Q: What is the target, and where is its site?

A: It is a DUF6881 domain-containing protein from Actinomycetes, possibly just one domain of it. The site spans largely hydrophobic strand residues, a helical stretch, and loops rich in acidic residues and prolines. All structures and outcomes here are computed, so experiments might show something different.

Q: The target sequence is: MWHLRVAWLHEFADEPVEILSEVGADGYERRKVERFRDGRIGWADEKCEVGGTGLGEVPVPPLDEINAQQEFVATRIAGGEFERAWTQALSGQ

The starting nanobody, our first parent sequence, is: QVQLQESGGGLVQAGGSLRLSCAASGFTSPSNLMGWYRQAPGKEREFVAVIDGVGWTDYADSVKGRFTISRDNAKNTVYLQMNSLKPEDTAVYYCAAAYSMFSSGFDYWGQGTQVTVSS

This is the structural model for those sequences.
């Protein structure tokens, strides 16, 4: 398992501006938290989708491929950082 | 308003090749994610291939080594080169697009183009 945070720089009202992902060894997301411009939080795991957030249907590419696109800033994060965001997302139900 | 138009479908013998095209209009982002899905009669729509704005690609296992997705960003057009076609590749092929790989799914779909592979 590894974890990433992506900042997505855009002007769309209904797309996330920050994405945190837990990624399996196979490259697929296992849990995800999304934050939207208005402060709304979405989250998903393999069983539940809340707030319009769902797990990706394709593997997460390597960080350097993500960062080659000008509108993204992707960084690896510690599992503890992900777990704090996950816990906060679930507590706001 | 995003619009997608597929072309290049048809009837082909097993072992043959086809090249599908999908022209997109209405996108303003160079990082858009485009892909191909297919649906055979009585089956659910399944993933075939995806390409992002910088050329990262992924494929379903059933088509790896036979199909190649590519794009021409100047024409905002995505291609699917299908080689070594098998009867089980027979399906309606749909082009799909999202504003990026981090969009909440593919929101835009073409009407589909029929590919029929005869034995």
């Amino acid at each position: 398992m590894w974890h990433l945070r992506v900042a997505w720089l855009h002007e769309f009202a209904d797309e996330p501006v920050e994405i945190l992902s837990e990624v399996g060894a196979d490259g697929y997301e296992r849990r995800k938290v999304e934050r939207f411009r208005d402060g709304r939080i979405g989250w998903a795991d393999e069983k539940c989708e809340v707030g319009g957030t769902g797990l990706g249907e394709v593997p997460v590419p390597p960080l350097d491929e993500i960062n080659a696109q000008q509108e993204f800033v992707a960084t690896r994060i510690a599992g503890g950082e992900f777990e704090r965001a996950w816990t906060q997302a679930l507590s706001g139900q | 308003q995003v619009q997608l138009q597929e072309s290049g479908g048809g009837l082909v013998q097993a072992g043959g090749s086809l090249r599908l095209s999908c022209a997109a209009s209405g996108f303003t982002s160079p990082s858009n994610l485009m892909g191909w899905y297919r649906q055979a009669p009585g089956k659910e729509r399944e993933f075939v291939a995806v390409i992002d704005g910088v050329g990262w690609t992924d494929y379903a296992d059933s088509v790896k080594g036979r199909f190649t997705i590519s794009r021409d960003n100047a024409k905002n057009t995505v291609y699917l080169q299908m080689n070594s076609l098998k009867p089980e590749d027979t399906a309606v092929y749909y082009c799909a697009a999202a504003y990026s790989m981090f969009s909440s799914g593919f929101d835009y779909w073409g009407q589909g183009t029929q590919v029929t592979v005869s034995s």

Numbering runs sequentially along each chain, without an antibody scheme. What does the binder mutation Asp107Tyr do in CDR3?

A: The model finds binding about as likely, so the parent stays. An acid becomes an aromatic, but neither version is placed reliably enough on the target to assign contacts.

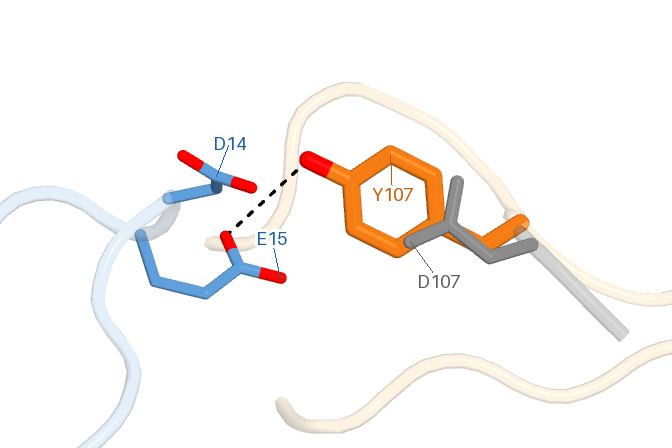
Asp107Tyr, with the old side chain gray, the new one orange, and target Asp14 and Glu15 blue. Dashes in these pictures mark polar contacts in a single prediction; the text counts only contacts that most of the models share.

Q: What about Ser100Met with Met101Val, also in CDR3?

A: Predicted binding is essentially unchanged, and neither is kept. The loop becomes more hydrophobic without settling into a dependable pose.

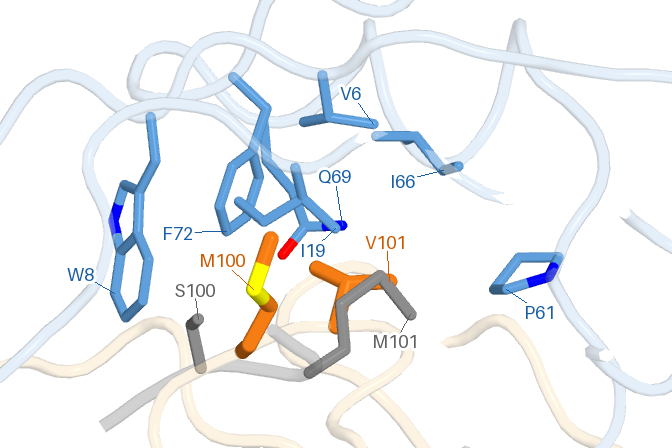
Ser100Met and Met101Val, with target Trp8, Pro61 and Phe72.

Q: And Phe102Tyr, next along that loop?

A: This variant is less likely to bind, by the model. The ring gains only a hydroxyl, but its surroundings are too uncertain to explain the cost.

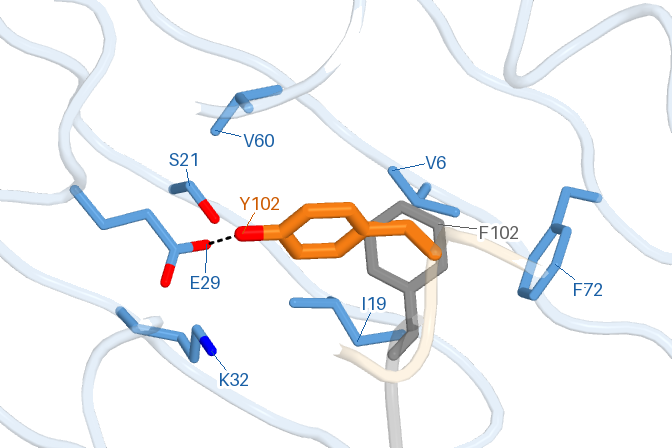
Phe102Tyr, with target Val6, Ile19 and Phe72.

Q: How does Ser31Asn in CDR1 fare with Trp56Tyr in CDR2?

A: Together they lower the predicted chance of binding. Without a trustworthy pose, neither the added amide nor the smaller aromatic can be blamed.

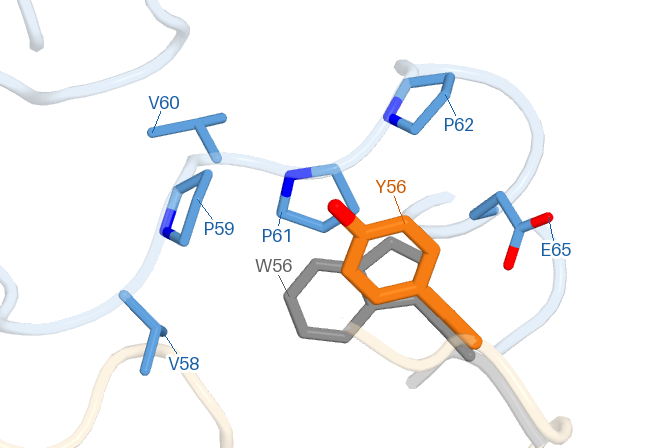
Trp56Tyr, with target Pro61, Pro62 and Glu65.

Q: What does Phe102Gln do?

A: Binding becomes less likely in the model. Contacts are unresolved, but glutamine and tyrosine both add polarity, suggesting that this position prefers a nonpolar side chain.

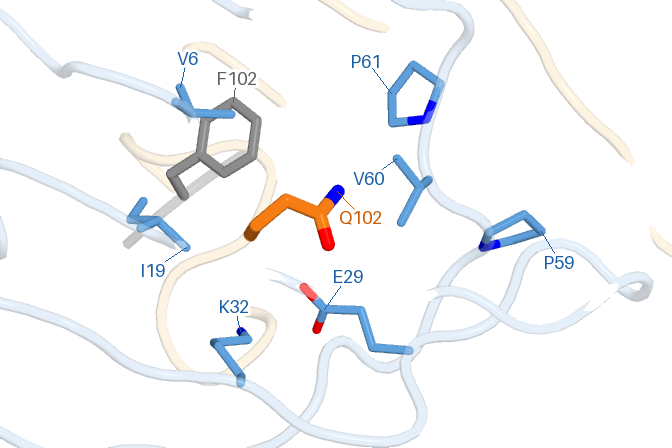
Phe102Gln, with target Val6, Ile19 and Lys32.

Q: And Ser100Gln?

A: The model rates it less likely to bind. The side chain grows longer while staying polar, and what it meets is unclear.

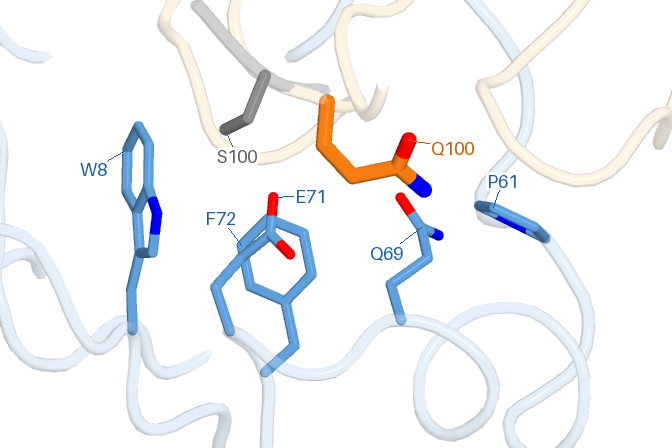
Ser100Gln, with target Trp8, Gln69 and Phe72.

Q: What about Val50Leu in CDR2 with Phe102Leu?

A: The computed likelihood of binding falls. Both positions stay hydrophobic, so shape may matter, though no reliable contacts separate their effects.

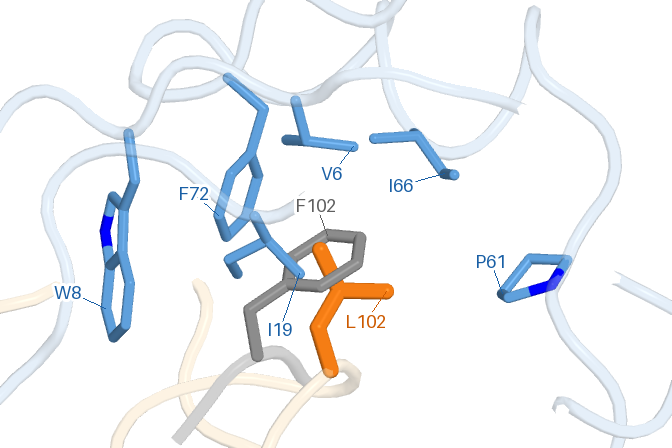
Phe102Leu, with target Val6, Ile19 and Ile66.

Q: How about Trp56Leu with Ser104Tyr?

A: This pair is predicted to make binding less likely. CDR2 loses an aromatic and CDR3 gains one, with the binder's placement still in doubt.

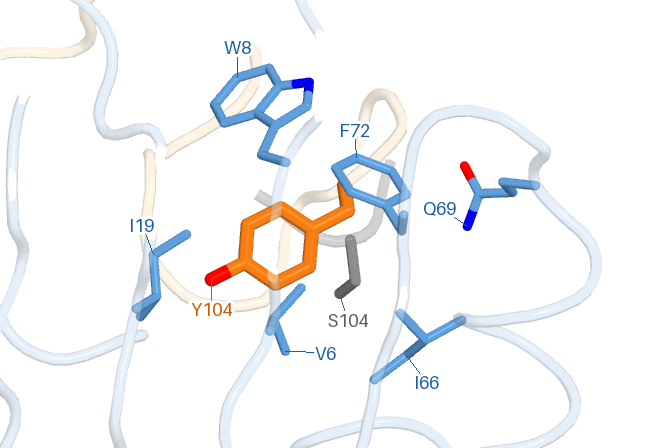
Ser104Tyr, with the old binder laid onto the new pose, and target Trp8, Ile19 and Phe72.

Q: And Ser31Thr with Met101Glu?

A: By the model, it is a less likely binder. Extra negative charge might suit this acidic site poorly, but the mutations come together and the pose is unsettled.

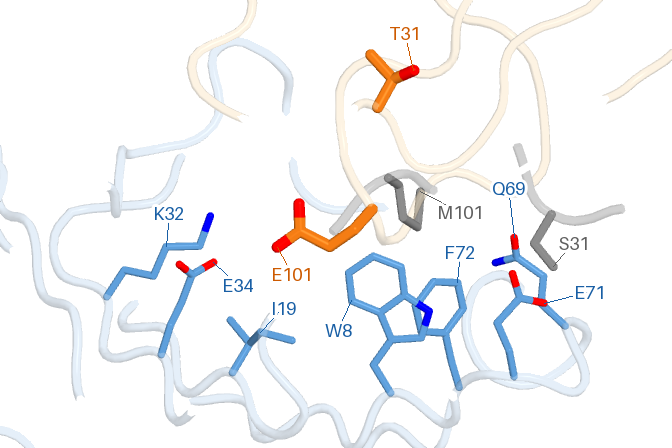
Ser31Thr and Met101Glu, with target Lys32, Glu34 and Glu71.

Q: What does Ser31Arg do?

A: Predicted binding is less likely, with no dependable contacts to say why. Adding positive charge does not automatically help against an acidic target. The starting design remains the parent sequence.

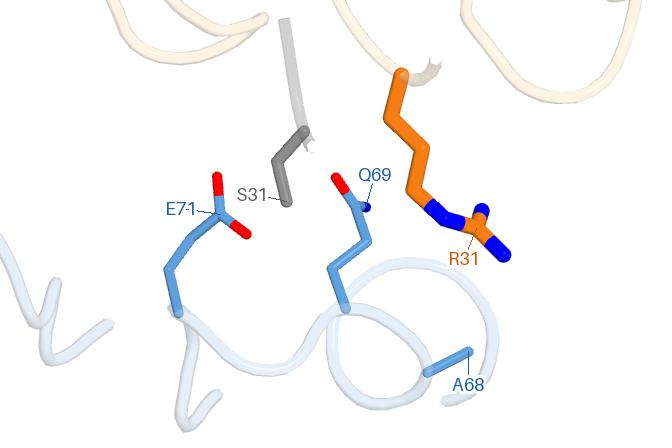
Ser31Arg, with target Ala68, Gln69 and Glu71.

Q: What about Asp58Trp in CDR2?

A: This variant is far more likely to bind, by the model, and becomes the parent sequence. Where the aspartate version had no reliable placement, tryptophan rests against target Val58, Pro59 and Pro61 and hydrogen-bonds to the Pro59 backbone. Its broad ring suits valine and proline surfaces and its NH can donate to a carbonyl, which plausibly anchors the binder.

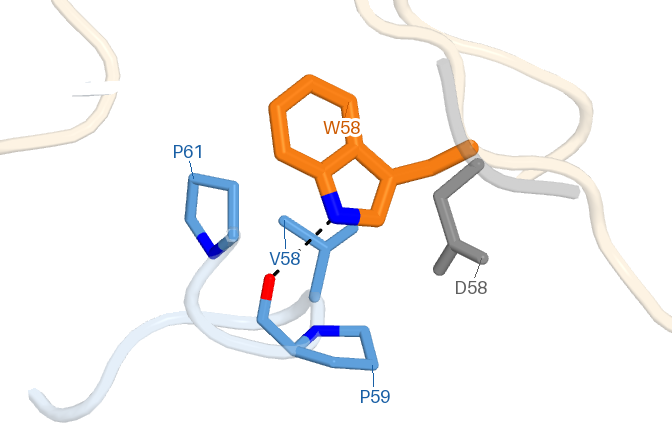
Asp58Trp, with target Val58, Pro59 and Pro61.

Q: And Ser103Lys in CDR3?

A: The predicted chance of binding holds steady, so serine stays. Its hydrogen bond to target Glu15 becomes packing and a salt bridge. Binder Phe102 gains a backbone hydrogen bond to target Lys32 but leaves Trp8, while binder Ser104 trades a hydrogen bond to the target's Gly52 backbone for contact with Gly54. These shifts may cancel.

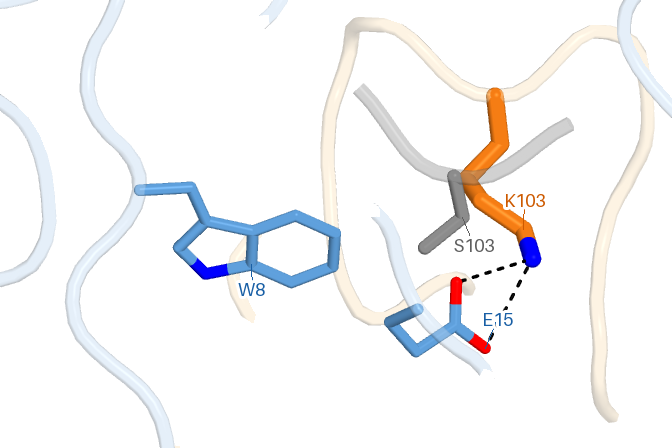
Ser103Lys, with target Trp8 and Glu15.

Q: How does Met101Ile fare?

A: It is about as likely to bind in the model, and is not kept. Both side chains lie against target Pro61, so either hydrophobic shape seems adequate.

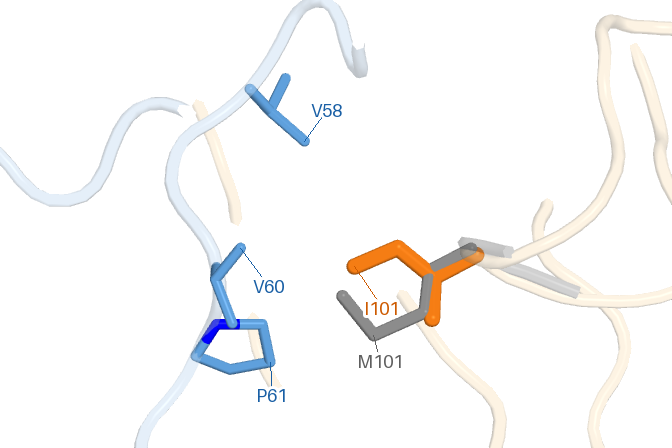
Met101Ile, with target Val58, Val60 and Pro61.

Q: What about Asp52Thr in CDR2 with Ser103Gly?

A: The model finds binding more likely, and both join the parent sequence. Binder Asp52 hydrogen-bonds to target Gln69 but sits near the similarly charged Glu65, whereas neutral threonine only grazes Gln69. Gly103 gives up serine's hydrogen bond to target Glu15 and just brushes Lys32, and binder Ser104 loses its bond to the target's Gly52 backbone. Relief of repulsion may outweigh those losses, or glycine's flexibility may help, but neither mutation is isolated.

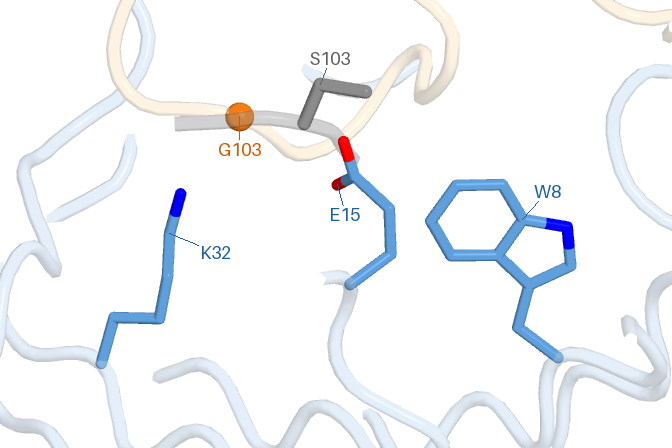
Ser103Gly, with target Trp8, Glu15 and Lys32.

Q: And Ser31Asn by itself?

A: It makes no real difference to predicted binding, so the parent stands. Serine touches target Glu71 and hydrogen-bonds to it. Asparagine keeps only the bond, which appears sufficient.

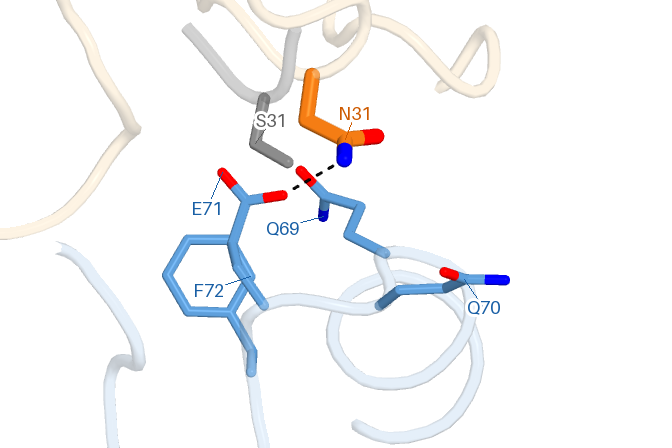
Ser31Asn, with target Gln69, Gln70 and Glu71.

Q: What does Val50Tyr do?

A: The modelled chance of binding drops, and valine stays. Tyrosine retains valine's contact with target Val58 and adds a hydrogen bond to the Pro59 backbone, so contacts alone do not explain this. It might crowd binder Trp58, which uses the same patch.

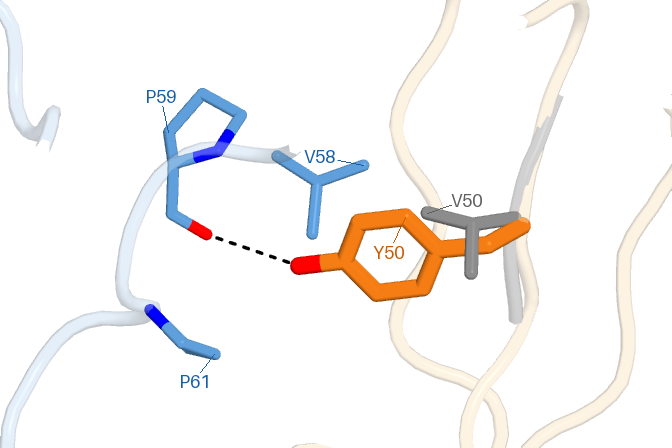
Val50Tyr, with target Val58, Pro59 and Pro61.

Q: How about Trp58Asn with Met101Ile?

A: This variant is less likely to bind, by the model, and is set aside. Asparagine still meets target Pro59, and isoleucine reaches target Val58 as well as Pro61. Since Met101Ile alone is neutral in an earlier parent, losing tryptophan's broad surface is the likelier cause.

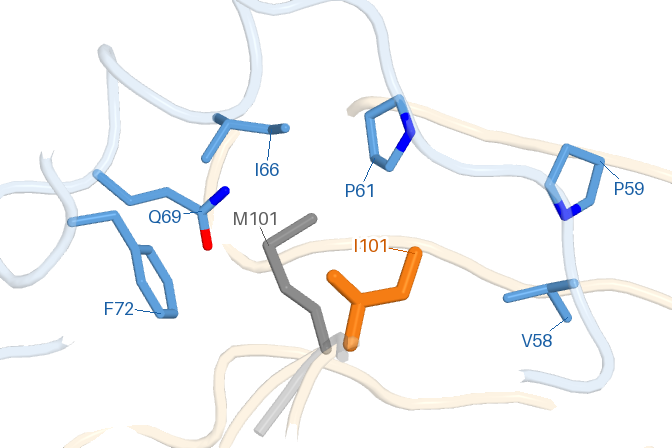
Met101Ile, with target Val58, Pro59 and Pro61.

Q: And Ser31Tyr?

A: Binding is predicted to be about equally likely, so serine remains. Tyrosine loses the hydrogen bond to target Glu71 but lies along Gln69, Gln70 and Glu71, perhaps an even trade.

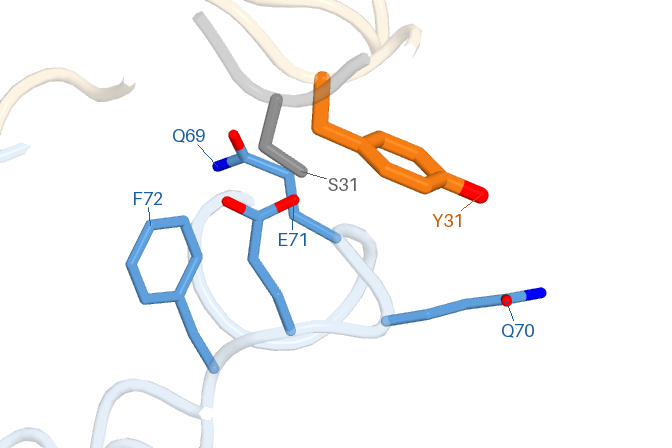
Ser31Tyr, with target Gln69, Gln70 and Glu71.

Q: What does Tyr99Arg do in CDR3?

A: It makes binding more likely in the model and is carried forward. Tyrosine sits against target Trp8 and Phe12. Arginine leaves Trp8, lies along Phe12 and Glu15, and forms salt bridges with Asp14 and Glu15. Its long chain probably preserves useful packing while its positive tip complements this acidic loop.

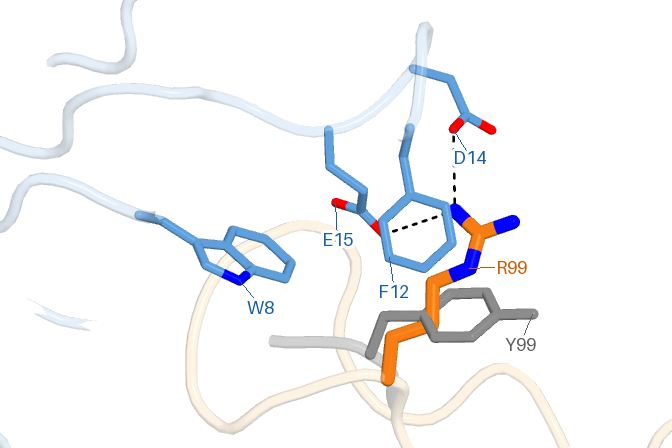
Tyr99Arg, with target Trp8, Phe12, Asp14 and Glu15.

Q: Which design is best overall?

A: The one carrying Asp52Thr, Asp58Trp, Tyr99Arg and Ser103Gly. By the model it is far more likely to bind than the start, though confidence in its interface is only moderate.

Its sequence is: QVQLQESGGGLVQAGGSLRLSCAASGFTSPSNLMGWYRQAPGKEREFVAVITGVGWTWYADSVKGRFTISRDNAKNTVYLQMNSLKPEDTAVYYCAAARSMFGSGFDYWGQGTQVTVSS

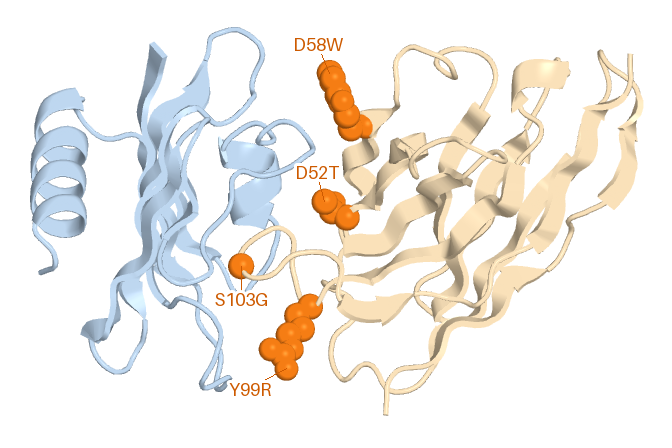
The whole final complex, with the target pale blue, the binder pale orange, and side chains that differ from the start as orange spheres.

Q: What does this target want from a binder?

A: Above all, the predictions favor aromatics along the target's valine- and proline-rich loop. Binder Trp58 covers target Val58 and Pro59, supported by binder Phe47 on Val58 and binder Trp56 on Pro61 and Pro62. In CDR3 they favor a long, positive side chain at 99, facing target Asp14 and Glu15, and hydrophobic ones at 101 and 102, with Phe102 against target Val6, Ile19, Ile66 and Phe72. Neutral Thr52 and flexible Gly103 are favored as a pair, while binder position 31 accepts serine, asparagine or tyrosine beside target Glu71.

The predictions argue against small polar or acidic residues at binder position 58 and tyrosine at 50. With less structural support, they also disfavor more polar replacements for Phe102, glutamine at 100 and arginine at 31. An added hydrogen bond or salt bridge does not by itself make predicted binding more likely, and seems to help only where the surrounding fit allows.